The surface this nanobody covered, on a PqqD family chaperone of lasso peptide biosynthesis, consisted mainly of a beta strand and the helix lying beside it. All the structures here were computed, and every effect on binding came from a calculation on the modelled interface, not from a measurement.

Target sequence: MLKPSPHVVLTKSQDAAVLLDKRSGSYYRLNPLAVAVYEGLAAGTSQEAVVEELQARFPDARERIEGDVARLIASLRSARLLADA

Starting nanobody, numbered sequentially rather than by an antibody scheme: QVQLVESGGGLVQTGDSLRLSCAASGRTSSIYIMGWFRQAPGKERELVAAIDRSGSLIYYADFAKGRFTISRDNAKNMLYLRMSSLKPEDTAVYYCAASRSHLIASKPEEWDYWGQGTQVTVSS

Structure prediction before any mutation:
Amino acid sequence: MLKPSPHVVLTKSQDAAVLLDKRSGSYYRLNPLAVAVYEGLAAGTSQEAVVEELQARFPDARERIEGDVARLIASLRSARLLADA
Amino acid sequence: QVQLVESGGGLVQTGDSLRLSCAASGRTSSIYIMGWFRQAPGKERELVAAIDRSGSLIYYADFAKGRFTISRDNAKNMLYLRMSSLKPEDTAVYYCAASRSHLIASKPEEWDYWGQGTQVTVSS
């Protein structure tokens, strides 16, 4: 089960969404899809459920959402912004 | 494997404009984020601007806001940086960079592919 890493803070403003890794000082700008994925996982939603919710919300993008979410999660894991519970 | 080749650097005067280009080749379909870094002598490489595949996520460093414009032509596999109102402190080697990540990372070591750089020198 994936969850946010304990040293990572999400900050949202009207212009930007940023994840800050407080241990390294690294920061990462997120697009709206990445924010939705991150917040869903933070709330305990499974990857599969996040995909289903996004597919319902964006039916025109239905066929590519699963791949996009998988790649976003891979990016977040590689940057150590997500961890296993 | 992706290759990045920068061009368009040179010597200019304070107040001038300059457009940098970066041609990407190879397995470019794996690239989501492209961006420009710069490195002045004795300084660490710093992110200047970055853009995602769709152009919907764009980042500019504070020193670049209002003066620099990043753009991307996916059909031609080109990345551009239009720099205006150039100042001597903009003097640096400018590097094109690309990432398979969907995130715009601040640290250079998190980017997958790099060009060899193009020198920009701004005289007083």

The target's strand ran from G25 to L30, and its helix presented R71, L72, S75 and L76. The binder's CDR3 loop spanned both, with I104 and S106 making backbone hydrogen bonds to target R29 and Y27, respectively. From CDR2, binder L57 and Y59 met the end of the strand. Each candidate was made from, and compared with, the best design so far, called the template.

If Y32K+S106K was made, the binder was predicted to bind far worse. No reliable complex emerged. In CDR1, Y32 had only grazed target R71, whereas S106 had both bonded to and rested against target Y27. That made S106K the likelier culprit, although the replacements were not separated.

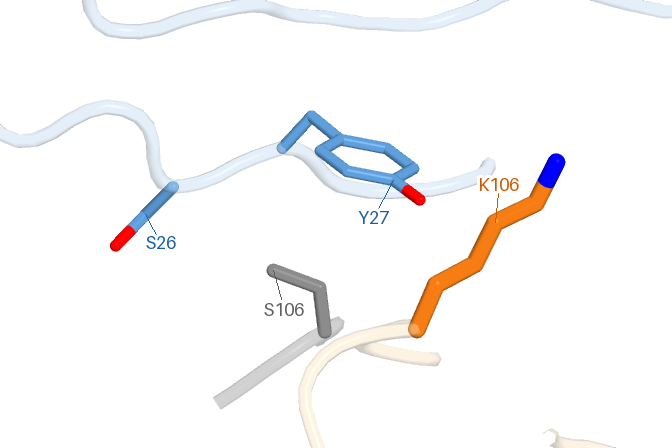
S106K beside target S26 and Y27, with the old side chain in gray, the new one in orange and target residues in blue. Each close-up shows one of several predicted models, with close polar atoms joined by dashes; the text follows the consensus of the predictions, so the two can differ.

With A105E, predicted affinity fell steeply. The small CDR3 alanine had sat against target Y28, and the glutamate version could not be placed with any certainty. A longer, charged side chain probably had neither the room nor a suitable partner beside that ring.

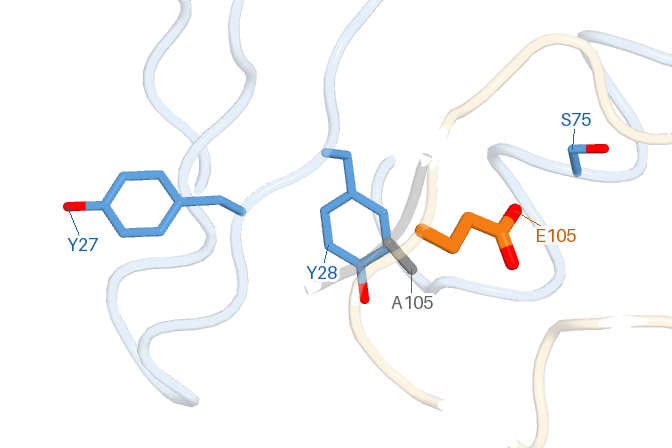
A105E with target Y27, Y28 and S75.

Incorporating S101G+I104P was expected to reduce affinity greatly, and again the binding mode was uncertain. Binder S101 had merely brushed target S75, but I104 had paired backbones with target R29. Proline lacks an amide hydrogen and may have disrupted that pairing, while glycine may have loosened the loop.

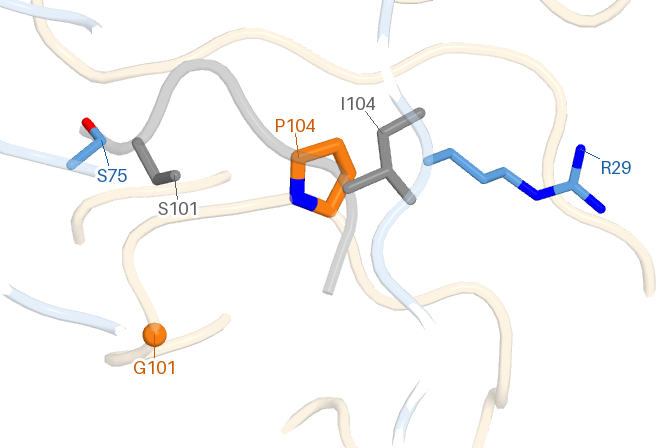
S101G+I104P near target R29 and S75.

If S101L was made, the binder was predicted to bind far better. Where serine had hardly reached target S75, leucine packed against it, plausibly filling a gap between CDR3 and the helix with nonpolar surface. This candidate became the template.

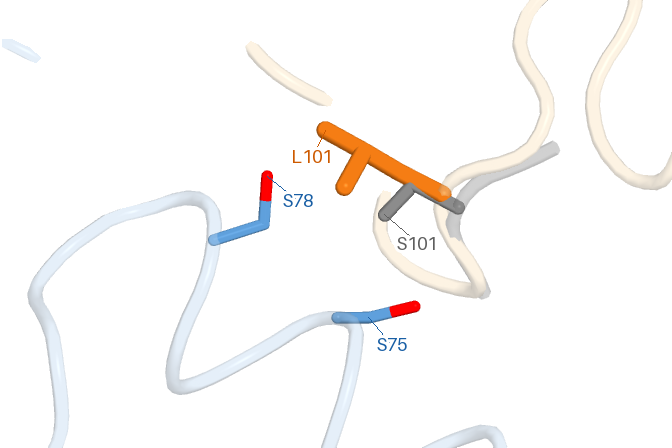
S101L facing target S75 and S78.

Through S106V+K107H, computed affinity dropped sharply. In the template, S106 had bonded to target Y27, while K107 had lain against target S26 and hydrogen-bonded to the backbone of target S24. The candidate gave no dependable structure, so neither replacement could be singled out.

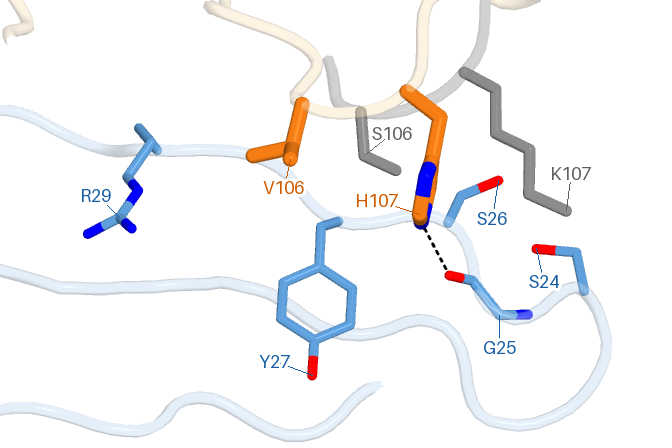
S106V+K107H along target S24, G25, S26, Y27 and R29.

Incorporating L57R greatly reduced predicted affinity. Leucine had covered target R29, L30 and N31. Arginine gained a hydrogen bond to the target's L30 backbone but brought its positive charge close to that of target R29, a likely source of repulsion. Binder L103 also lost contact with target L30.

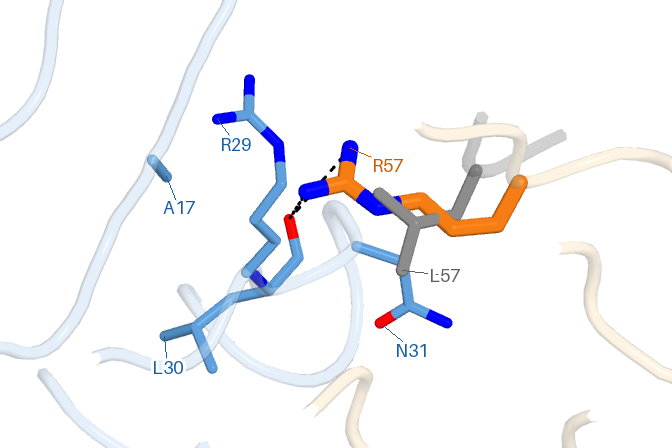
L57R among target A17, R29, L30 and N31.

If S106F was made, the binder was expected to bind about equally well. Phenylalanine kept the backbone pairing with target Y27, gave up serine's additional hydrogen bond and spread onto target Y28 and R29. Gain and loss may have cancelled, and the template kept its serine.

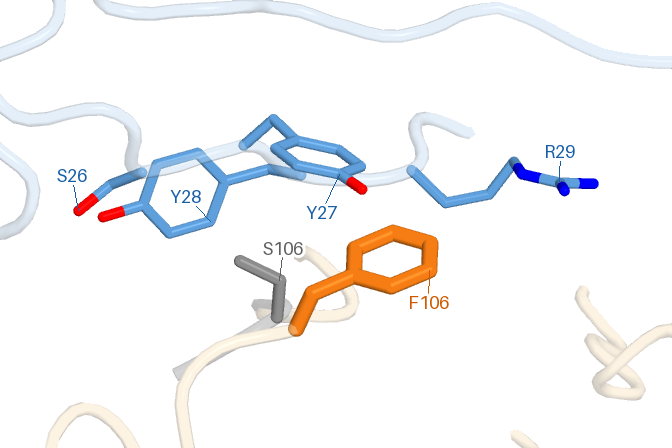
S106F over target S26, Y27, Y28 and R29.

With L101I+S106H, modelled affinity fell. Isoleucine still touched target S75, and histidine retained the backbone pairing with target Y27, along with a further hydrogen bond to it. Binder L103, however, slipped off target S75. These modest shifts did not clearly explain the decline.

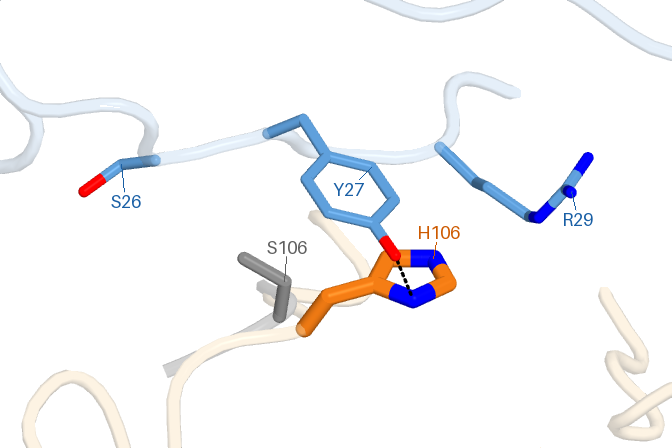
S106H next to target S26, Y27 and R29.

Incorporating A105S+S106D was predicted to reduce affinity. Serine lay against target Y28 as alanine had, but aspartate only skimmed the strand, and the hydrogen bonds to target Y27 disappeared. That loss may have outweighed new packing between binder I104 and target R29, though either replacement could have contributed.

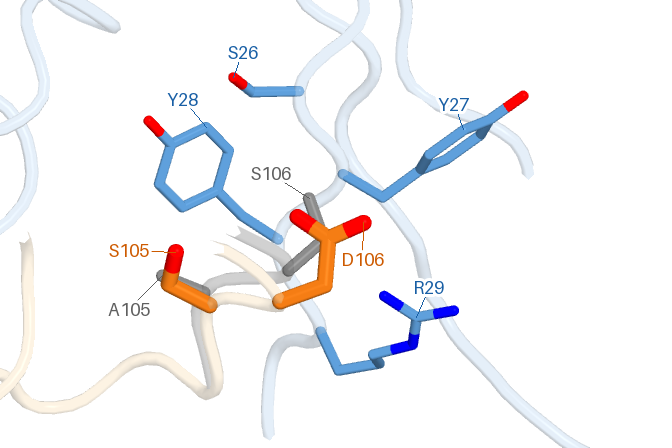
A105S+S106D beside target S26, Y27, Y28 and R29.

If L103K was made, the binder was expected to bind worse. This CDR3 leucine had nestled between strand and helix, among target Y28, L30, S75 and L76. The binder now docked differently, with lysine against target S78, presumably because burying a charge in the largely nonpolar hollow was too costly.

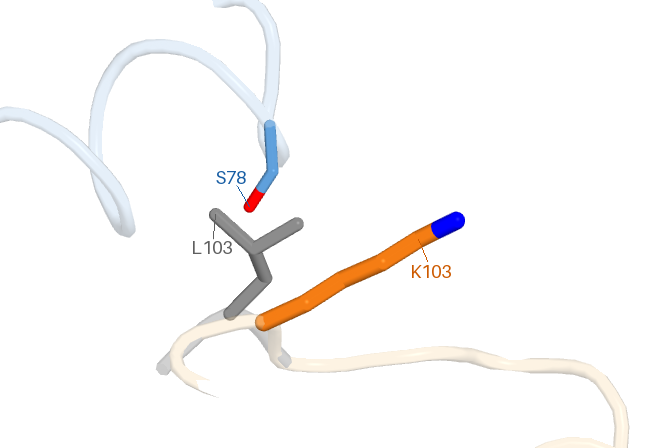
L103K near target S78, with the old binder laid onto the new pose.

With L103I, predicted affinity held roughly steady. Isoleucine reached the same target residues as leucine, suggesting that the hollow accepted either branching pattern in a hydrophobic side chain of this size. The template retained leucine.

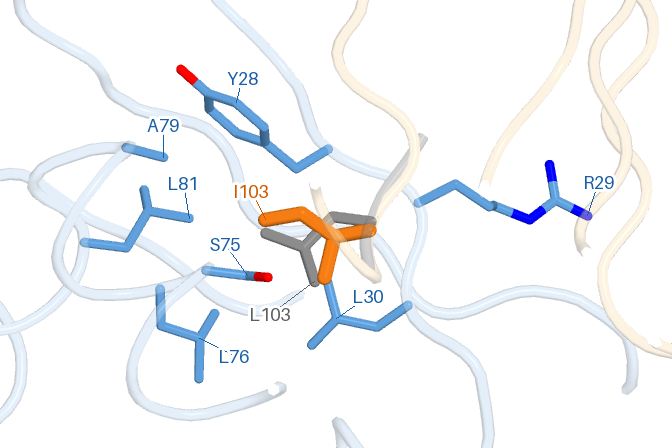
L103I amid target Y28, L30, S75, L76 and their neighbours.

Incorporating L57F boosted predicted affinity. Phenylalanine met target R29, L30 and N31, just as leucine had, so no new partner explained the gain. Its broad ring may have covered them more fully, and aromatic faces often pair well with arginine. F57 joined L101 in the template.

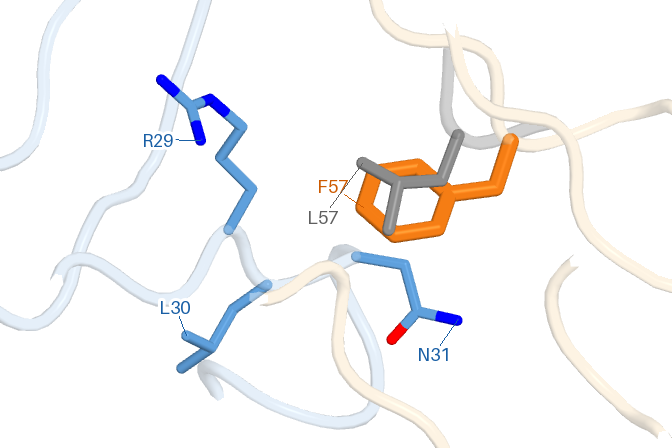
L57F against target R29, L30 and N31.

If Y59V was made, the binder was predicted to bind worse. Tyrosine had both leaned on target R29 and hydrogen-bonded to it. Valine, shorter and without a hydroxyl, kept only the packing, so the missing bond was a likely cause.

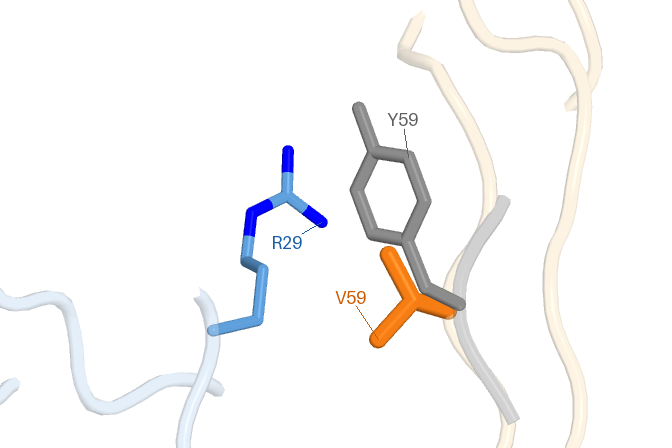
Y59V beside target R29.

Through S106Q+E110N, computed affinity rose. Glutamine preserved the backbone pairing with target Y27 and traded serine's extra hydrogen bond for one to target R29. Further along CDR3, asparagine kept glutamate's contacts with target Y28 and added a hydrogen bond to target S26. Binder L101 also reached target Y28, while binder K107 left target S26. The wider polar network may have helped, but the credit belonged to the pair, and both entered the template.

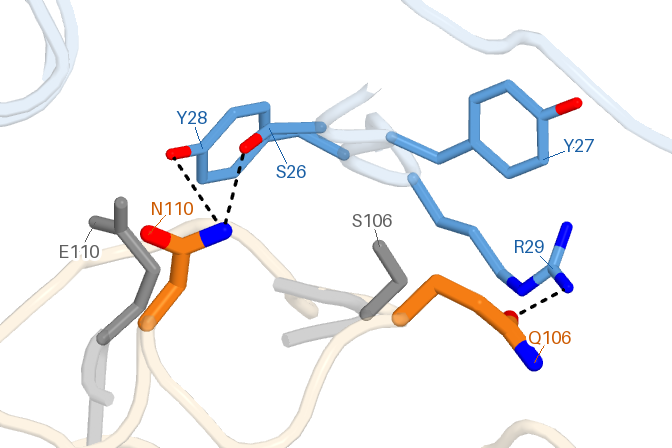
S106Q+E110N along target S26, Y27, Y28 and R29.

Incorporating L103Y+A105P was expected to reduce affinity. Tyrosine touched more of the target than leucine had, including L72 and L81, and hydrogen-bonded to target S75 and L76, while proline stayed on target Y28. Yet binder L101 lost target S75, and binder K107 lost its bond to target S24. A bulkier, stiffer loop may have gained contacts locally at its neighbours' expense.

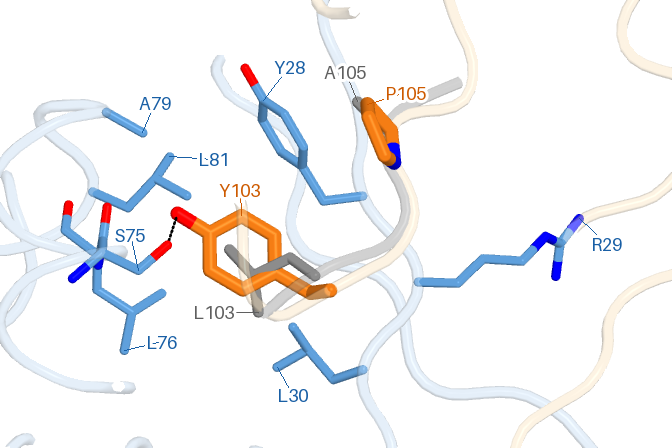
L103Y+A105P with target residues including Y28, L30, S75, L76 and L81.

If F57D was made, the binder was predicted to bind far worse. Aspartate left the ring's former patch almost uncovered, just grazing target N31. Binder Y59 lost its hydrogen bond to target R29, and binder L101 and L103 each lost some packing. A charge opposite to that of target R29 was apparently no substitute for nonpolar bulk.

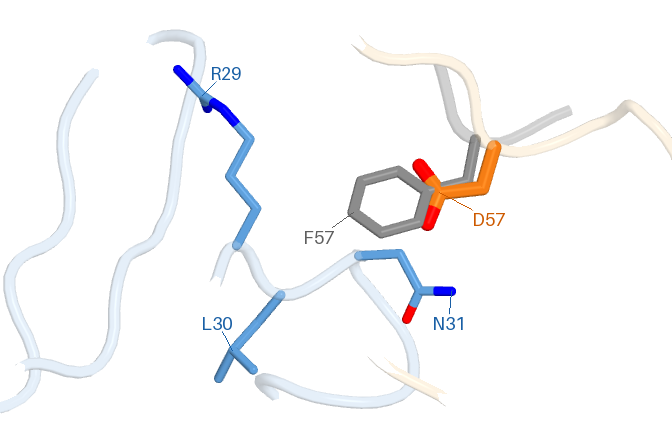
F57D near target R29, L30 and N31.

With F57Q+L103Y, modelled affinity plunged, and no trustworthy arrangement of the complex remained. Both replacements put polar groups where hydrophobic side chains had met target L30 and its surroundings. They may have unsettled CDR2 and CDR3 together, but their shares could not be told apart.

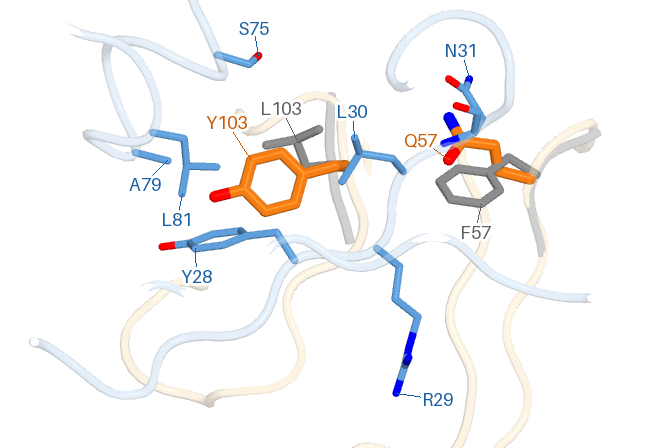
F57Q+L103Y laid onto the template's pose, near target Y28, R29, L30, N31 and S75.

Incorporating N110Y cut predicted affinity severely. Tyrosine still hydrogen-bonded to target S26 but lost asparagine's bond and packing with target Y28, and binder L101 came off that ring too. The large side chain probably could not fit where asparagine had.

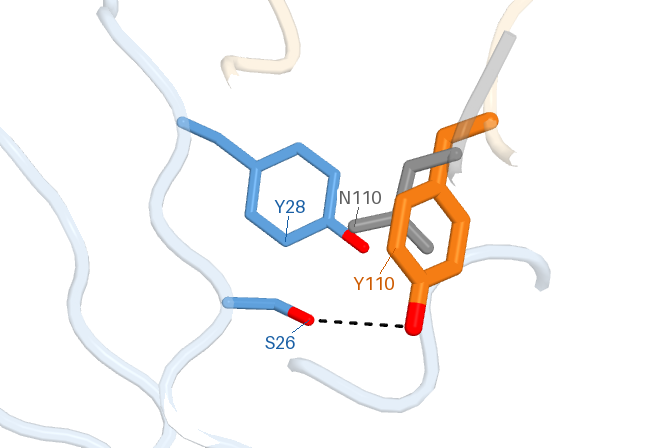
N110Y with target S26 and Y28.

If L101T+K107L was made, the binder was expected to bind far worse. Threonine reached target S75 but no longer target Y28. Leucine at 107 lay on target S26, without lysine's hydrogen bond to the target's S24 backbone, and binder L103 lost target L30. Thinner packing and the missing bond could both have mattered.

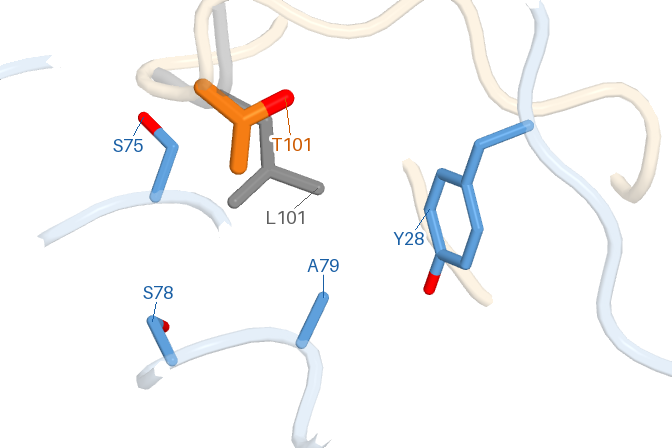
L101T near target Y28, S75, S78 and A79.

The best design overall therefore carried L57F+S101L+S106Q+E110N. Its interface was modelled with confidence, and it was predicted to bind far better than the starting nanobody.

Final sequence: QVQLVESGGGLVQTGDSLRLSCAASGRTSSIYIMGWFRQAPGKERELVAAIDRSGSFIYYADFAKGRFTISRDNAKNMLYLRMSSLKPEDTAVYYCAASRLHLIAQKPENWDYWGQGTQVTVSS

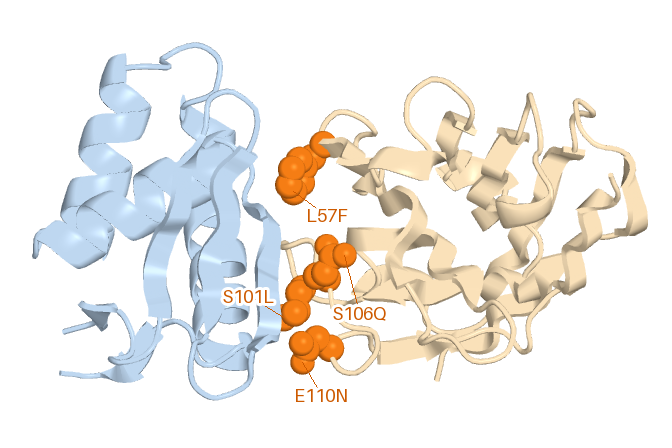
The whole final complex, with the target in pale blue, the binder in pale orange and side chains that differ from the start as orange spheres.

Against this target, the predictions favored a CDR3 that paired its backbone with the strand, through binder positions 104 and 106, while laying nonpolar side chains between strand and helix. That meant leucine at 101 against target Y28 and S75, leucine or isoleucine at 103, and a small alanine at 105. Binder H102, never varied, also touched the helix. Around this core they favored polar reach, with Q106 and N110 together bonding to the strand and K107 to the target's S24 backbone. In CDR2 they preferred aromatics around target R29: F57 for coverage and Y59 for its hydrogen bond.

The predictions argued against either charge at binder position 57, lysine at 103, glutamate at 105, valine at 59 and tyrosine at 110. Proline in CDR3 and the loss of K107 also looked risky, though they appeared only alongside other replacements. Extra contacts alone were not enough, and the favored designs added theirs while keeping the backbone pairing and the packing around target Y28.